# Designing a minibinder for FlgN

The target is the flagellar protein FlgN from Clostridium.

Target sequence: MLNELIGLIKEQDNRLKELMELLQMQYEFIVNKNLFGLEDLVDQINDCSKRVAEVELRRRNLMGNNSLTQFVSEQNNEELKKAYENIKKTLDEVKVKKETNDILLKQRLSFNSRMLAILNPSREIKTYNSYGSLKK

Starting binder sequence: MSKKEELREFLRSRLIEAIRSTKDKEFRKAFKDILKDLEKKDEFDEDDVFDEDLIYVLFPRRQ

In silico complex, binder last:
Amino acid sequence: MLNELIGLIKEQDNRLKELMELLQMQYEFIVNKNLFGLEDLVDQINDCSKRVAEVELRRRNLMGNNSLTQFVSEQNNEELKKAYENIKKTLDEVKVKKETNDILLKQRLSFNSRMLAILNPSREIKTYNSYGSLKK
Amino acid sequence: MSKKEELREFLRSRLIEAIRSTKDKEFRKAFKDILKDLEKKDEFDEDDVFDEDLIYVLFPRRQ
């Protein structure tokens, strides 16, 4: 379990770094207002995110009910500790980059939504939840 | 409700929303597995912080 876990954590770190590269490209396309580049990137980001989810499922299947944090703290293994520290750092960096891009995309998407609402008023109905309540 | 219980309930709400909103089998299965593990616990811990970050990264923030 120990060596397999280290391998999965390192694989996940690599997948997250690939996602981070795609998010950096997304940031550049947003800043440069490259709408066609953004459209092409959507599928790539989604495919990379699926790979991250697949690796996470394999890690969870390997560990069963065992806590990752507790297992790392109980093992006296420097390679596992380093891999765990690396993936936490990489995940935080990906999170920050995604937060930045999401804010910038909302500004652009809000503009597009206003234009689409002018052109197709019936689209506004889709903002309600399934029970007809206003979202807040 | 304790602060840890509030955080646990927040994460549960995010997972339920993510499961409902995604059509991809891989994402839905991952979110369901995380939710199952969260429901086995009484308190919010560091594994849940990691899982919340991962959910956010894989799924767009809900407005």
């Amino acid at each position: 379990m120990l060596n397999e876990l280290i391998g999965l954590i390192k694989e996940q770190d690599n997948r997250l770094k690939e996602l981070m590269e795609l998010l950096q490209m997304q940031y550049e396309f947003i800043v440069n207002k490259n709408l066609f580049g953004l459209e092409d990137l959507v599928d790539q980001i989604n495919d990379c995110s699926k790979r991250v989810a697949e690796v996470e499922l394999r890690r969870r299947n390997l560990m069963g009910n065992n806590s990752l944090t507790q297992f790392v703290s109980e093992q006296n293994n420097e390679e596992l500790k380093k891999a765990y520290e690396n993936i936490k750092k990489t995940l935080d960096e990906v999170k920050v980059k995604k937060e930045t891009n999401d804010i910038l995309l909302k500004q652009r998407l809000s503009f597009n939504s206003r234009m689409l609402a002018i052109l197709n008023p019936s689209r506004e109905i889709k903002t309600y939840n399934s029970y007809g309540s206003l979202k807040k | 409700m304790s602060k840890k219980e509030e955080l646990r309930e927040f994460l549960r709400s995010r997972l339920i929303e993510a499961i409902r909103s995604t059509k991809d089998k891989e994402f839905r299965k991952a979110f369901k597995d995380i939710l199952k593990d969260l429901e086995k616990k009484d308190e919010f811990d560091e594994d849940d912080v990691f899982d919340e970050d991962l959910i956010y990264v894989l799924f767009p923030r809900r407005q």

Every structure and binding outcome here is a computed prediction, and none comes from an experiment.

1. Problem: The starting design is our first parent, the design to beat. What happens with asparagine in place of its Lys29, proline in place of Leu54 and tyrosine in place of Phe59? Solution: Predicted affinity is far lower, so the parent stays. Binder Lys29, in helix 2, rests against target Leu57, and Leu54, in helix 3, against target Glu56, while loop residue Phe59 grazes target Lys98. The variant cannot be placed reliably, perhaps because proline disrupts helix 3.

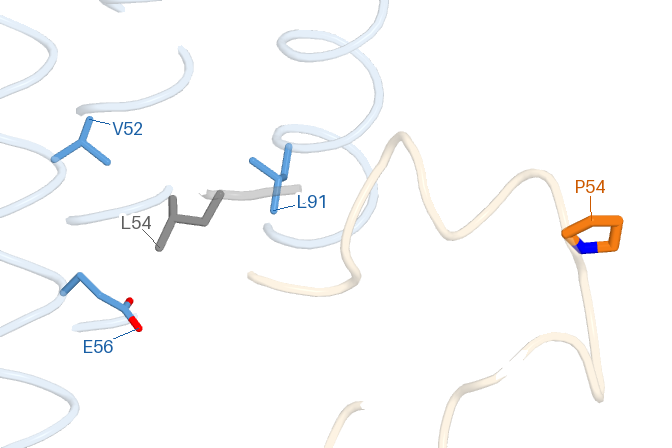
Proline (orange) in place of Leu54 (gray), overlaid on the parent's pose, with target Val52, Glu56 and Leu91 (blue). Here and below, any dashes link polar atoms that lie close in one sampled model; the discussion ignores those that don't recur across predictions.

2. Problem: How does the binder fare with tryptophan in place of Asp37 (helix 2) and asparagine in place of Asp47 (helix 3)? Solution: The pair is predicted to weaken binding greatly and is dropped. Asp37 forms a salt bridge with target Arg60, and Asp47 hydrogen-bonds to target Ser67 and Thr69. The new contacts are uncertain, but removing both negative charges plausibly undermines these polar links.

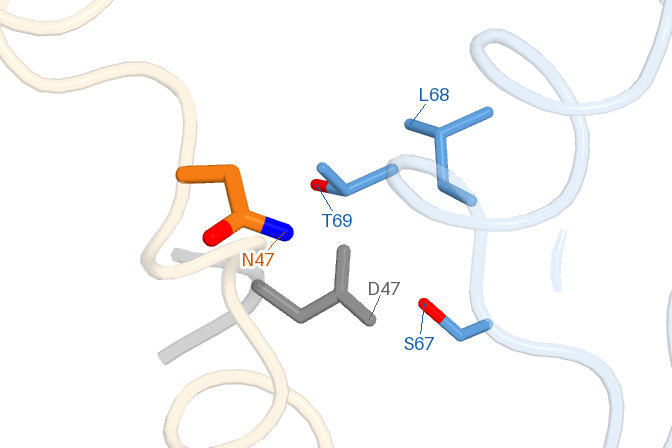
Asparagine in place of Asp47, overlaid on the parent's pose, with target Ser67, Leu68 and Thr69.

3. Problem: What about glutamate in place of binder Ala30 (helix 2) and isoleucine in place of Arg61 (terminal loop)? Solution: The modelled interface deteriorates sharply, and the parent stands. Ala30 lies against target Leu57, whereas Arg61 only brushes target Asp102. No dependable arrangement emerges, though a larger, charged side chain probably suits the leucine surface poorly.

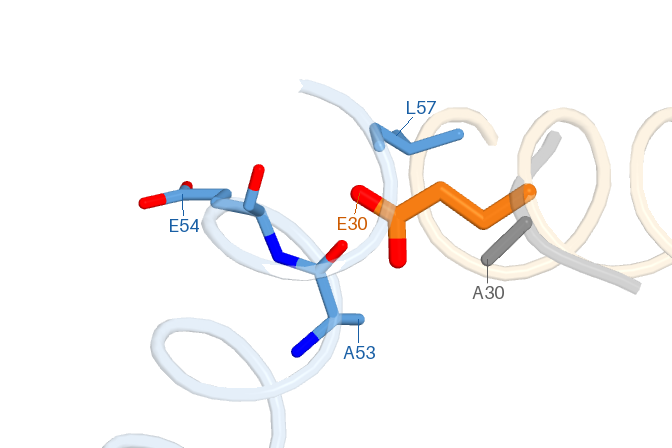
Glutamate in place of Ala30, overlaid on the parent's pose, with target Ala53, Glu54 and Leu57.

4. Problem: What follows from methionine in place of binder Glu26 (helix 2) and glutamine in place of Asp51 (helix 3)? Solution: Predicted affinity is lower, and neither swap is kept. Both acids sit near like charges, target Glu54 and Glu56 respectively, but Asp51 also pairs with target Arg60. Losing that salt bridge may outweigh any relief from repulsion, although the variant's position is unresolved.

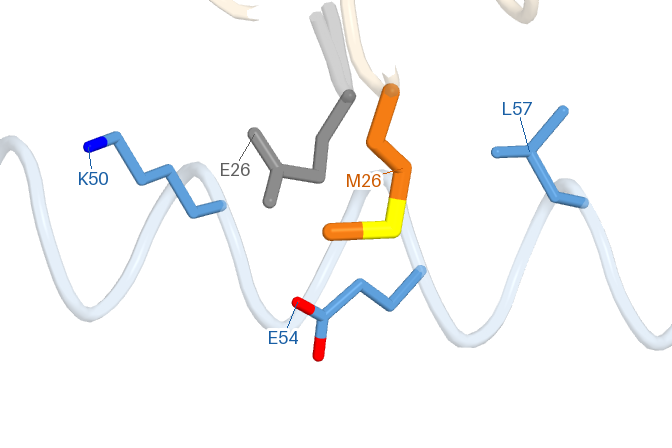
Methionine in place of Glu26, overlaid on the parent's pose, with target Lys50, Glu54 and Leu57.

5. Problem: What if binder helix 2 takes lysine in place of Glu26, glutamate in place of Asp33 and serine in place of Ile34? Solution: The set is predicted to be very damaging and is discarded. The original residues lean on target Glu54, Leu57 and Arg60, respectively. Serine may be too small and polar to cover the arginine's hydrocarbon stem, but there is no trustworthy complex to check.

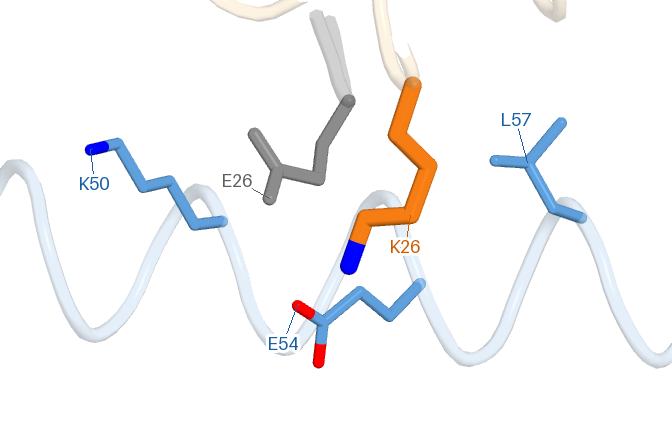
Lysine in place of Glu26, overlaid on the parent's pose, with target Lys50, Glu54 and Leu57.

6. Problem: In binder helix 3, what comes of arginine in place of Glu52 and glutamine in place of Leu58? Solution: Predicted binding weakens greatly, so the parent remains. Glu52 has no consistent partner, while Leu58 nestles against target Ser49, Val52 and Ala53. The variant's placement is unclear, but a polar amide seems ill suited to this largely nonpolar patch.

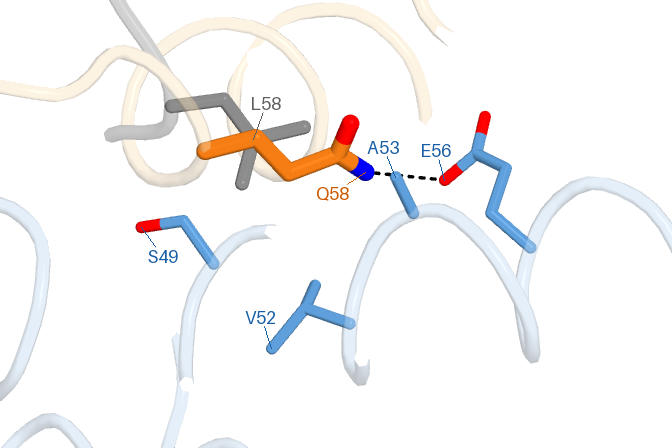
Glutamine in place of Leu58, with target Ser49, Val52, Ala53 and Glu56.

7. Problem: How does the binder respond to proline in place of Glu46, histidine in place of Leu54 and arginine in place of Phe59? Solution: Predicted affinity is much lower, and all three are dropped. From helix 3, Glu46 meets target Thr69 and Leu54 meets target Glu56, while Phe59 contributes little contact. With the new geometry unsettled, helix strain from proline and the loss of leucine are both possible causes.

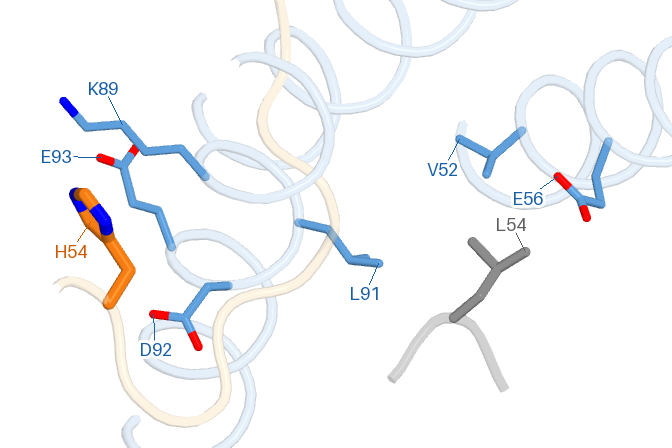
Histidine in place of Leu54, overlaid on the parent's pose, with target Val52, Glu56 and Leu91.

8. Problem: What about aspartate in place of binder Glu26, asparagine in place of Ile34 and glutamate in place of Leu54? Solution: The modelled interface deteriorates badly, leaving the parent in place. Two hydrophobic side chains, which touch target Arg60 and Glu56, turn polar, and binder position 26 stays acidic. The new glutamate could also repel target Glu56, though the variant finds no clear docking position.

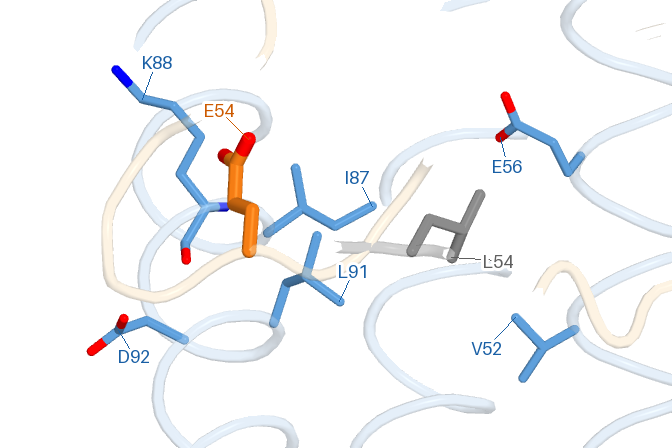
Glutamate in place of Leu54, overlaid on the parent's pose, with target Val52, Glu56 and Leu91.

9. Problem: What do phenylalanine in place of binder Lys29 and tyrosine in place of Leu58 do? Solution: They are predicted to be highly damaging and are set aside. Rings replace the side chains that meet target Leu57 and the patch around target Val52, and their own contacts cannot be established. Read alongside step 6, this hints that the patch prefers leucine's size and nonpolar character, though neither step isolates it.

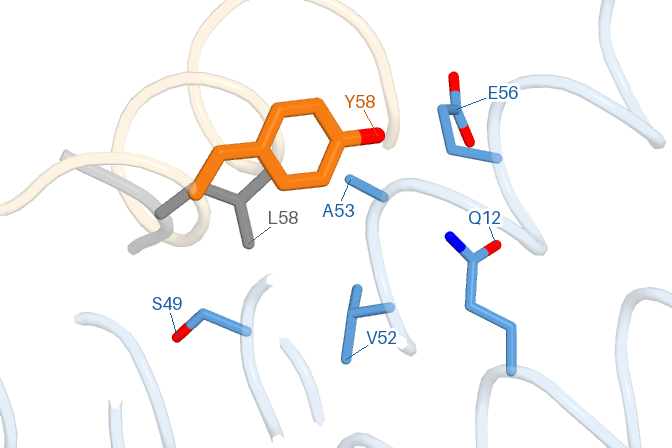
Tyrosine in place of Leu58, with target Ser49, Val52, Ala53 and Glu56.

10. Problem: In the binder's loops, what is the effect of alanine in place of Asp24 and lysine in place of Arg62? Solution: Predicted affinity falls steeply, and the parent is retained. Asp24 lies against target Lys50 and forms a salt bridge with it, while Arg62 has no lasting contact. Losing that charge pair is the likelier cause, although the variant's binding mode is undetermined.

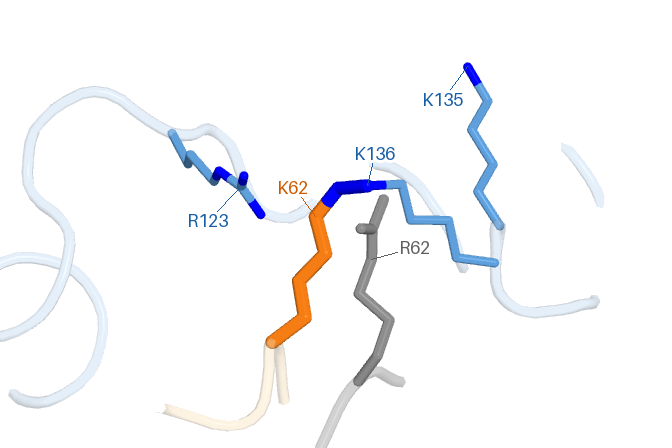
Lysine in place of Arg62, with target Arg123, Lys135 and Lys136.

11. Problem: What happens with alanine in place of binder Tyr56 (helix 3) and asparagine in place of Pro60 (terminal loop)? Solution: Predicted affinity is far higher, and this becomes the parent. Tyr56 lies across target Lys95, Lys98 and Glu99 and hydrogen-bonds to target Asp102. Alanine keeps the Lys95 contact and makes a backbone hydrogen bond to Lys98, which binder position 60 only grazes before and after. Elsewhere, binder Phe50 gains contact with target Lys88, binder Leu54 with target Leu91, and binder Glu52 forms a salt bridge with target Lys95. A smaller side chain, a freer loop or both may let helix 3 settle more closely.

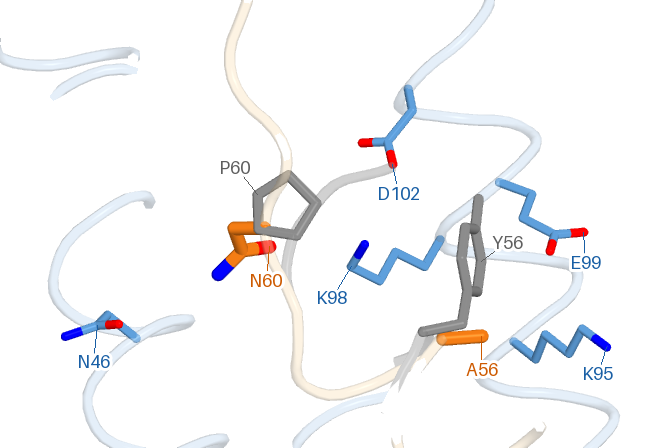
Alanine in place of Tyr56 and asparagine in place of Pro60, with target Lys95, Lys98, Glu99 and Asp102.

12. Problem: How does this parent take aspartate in place of Ser21 (helix 1), histidine in place of Asp37 and tryptophan in place of Phe59? Solution: The swaps are predicted to be tolerated, with binding about level, and are not kept. Binder position 21 still has no regular partner, and position 59 retains a backbone hydrogen bond to target Lys98. Histidine gives up the salt bridge and merely skims target Arg60, Asn65 and Asn66. Binder Lys40 now rests against target Asn65, which may compensate.

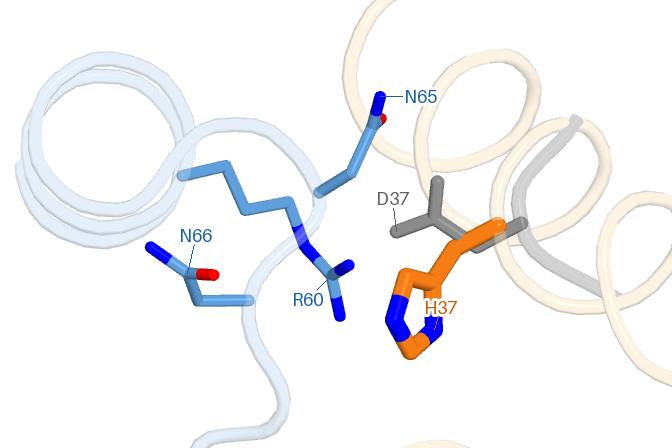
Histidine in place of Asp37, with target Arg60, Asn65 and Asn66.

13. Problem: What results from valine in place of binder Glu26, serine in place of Asn60 and glycine in place of Arg61? Solution: The modelled interface improves, and all three pass into the new parent. Valine keeps glutamate's contacts with target Lys50 and Glu54, adds target Ala53 and removes the like charge beside Glu54. The loop positions stay marginal or out of contact, so valine is a plausible explanation, though it is not tested alone.

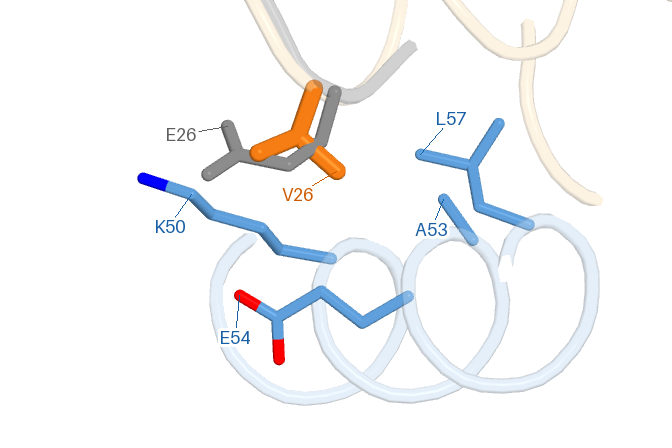
Valine in place of Glu26, with target Lys50, Ala53, Glu54 and Leu57.

14. Problem: What about arginine in place of binder Lys29, isoleucine in place of Glu46 and leucine in place of Phe50? Solution: Together they are predicted to weaken binding severely, so the parent holds. Lys29 touches target Leu57, Glu46 now has a salt bridge to target Lys88, and Phe50, in helix 3, covers target Ile87, Lys88 and Leu91. The variant cannot be positioned with certainty, but losing the charge and the broad ring could both matter.

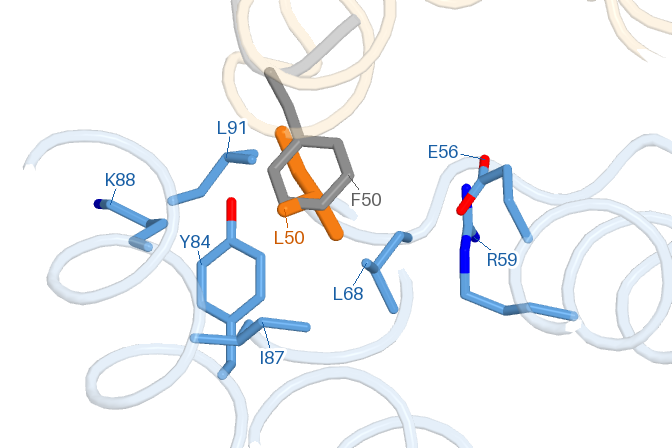
Leucine in place of Phe50, with target Tyr84, Ile87, Lys88 and Leu91.

15. Problem: What if two starting residues return to the binder, glutamate in place of Val26 and tyrosine in place of Ala56? Solution: Predicted affinity is much lower, so valine and alanine stay. Glutamate again sits by the like charge of target Glu54. Tyrosine recovers its hydrogen bond to target Asp102, but binder positions 56 and 59 lose their backbone hydrogen bonds to target Lys98. Since the loop sequence is unchanged, position 26, position 56 or both must matter to the prediction.

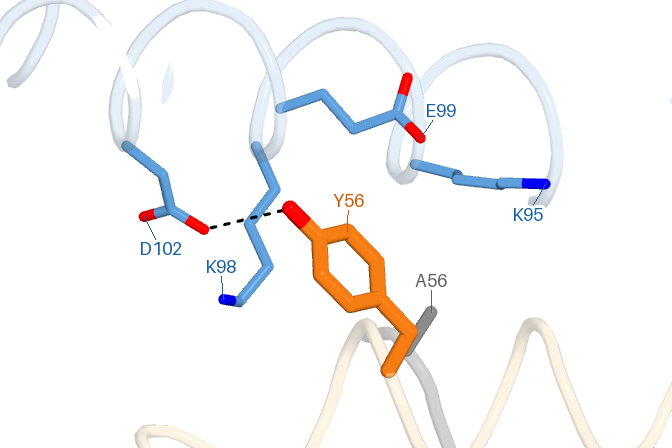
Tyrosine in place of Ala56, with target Lys95, Lys98, Glu99 and Asp102.

16. Problem: How does binder helix 2 fare with glutamine in place of Val26, glutamate in place of Phe27 and phenylalanine in place of Ala30? Solution: The modelled interface deteriorates greatly, and the swaps are dropped. Val26 and Phe27 sit snugly around target Lys50 and Ala53, whereas their polar replacements hardly reach the target. Phe30 spreads over target Glu56, Leu57 and Arg60, but binder Ile34, Lys40 and Phe50 lose their links to target Arg60, Asn65 and Lys88, respectively. The new ring may be wedging the binder away.

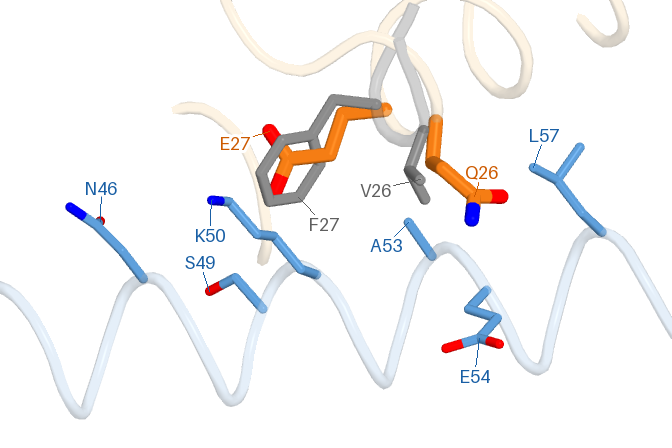
Glutamate in place of Phe27 and glutamine in place of Val26, with target Ser49, Lys50, Ala53 and Glu54.

The best design is the one from step 13, with a confidently modelled interface and far higher predicted affinity than the start. It carries Val26, Ala56, Ser60 and Gly61.

Final binder sequence: MSKKEELREFLRSRLIEAIRSTKDKVFRKAFKDILKDLEKKDEFDEDDVFDEDLIAVLFSGRQ

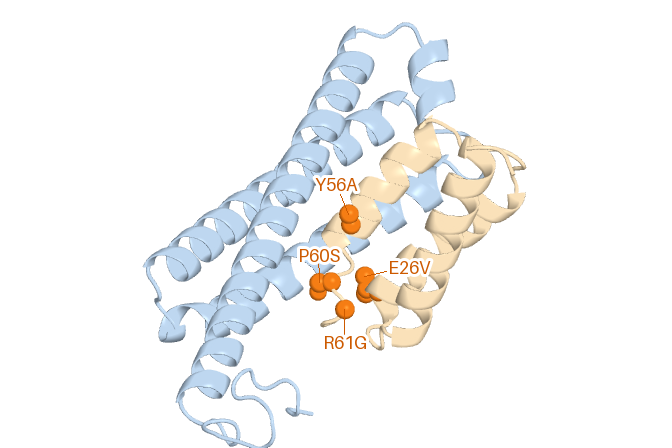
The final complex, with the target pale blue, the binder pale orange and side chains that differ from the start as orange spheres.

The predictions favor a binder that lays nonpolar side chains from two helices against FlgN. On helix 2, Val26 and Phe27 cover the area around target Ala53, small Ala30 meets target Leu57, and Ile34 lies along target Arg60. On helix 3, Phe50, Leu54 and Val57 gather around target Leu91, Leu58 fits by target Val52, and a small residue at position 56 appears to let the backbone reach target Lys98.

Around this core, the favored design pairs binder Asp24, Glu46, Asp51 and Asp53 with target Lys50, Lys88, Arg60 and Lys95, respectively, and binder Asp47 with target Ser67 and Thr69. Binder positions 37 and 59 look more forgiving. Because the swaps all come in groups, each preference is an inference. With that caution, the predictions favor keeping the binder free of proline in helix 3, an acid at position 26, bulk at positions 30 and 56, and polar replacements in the nonpolar core.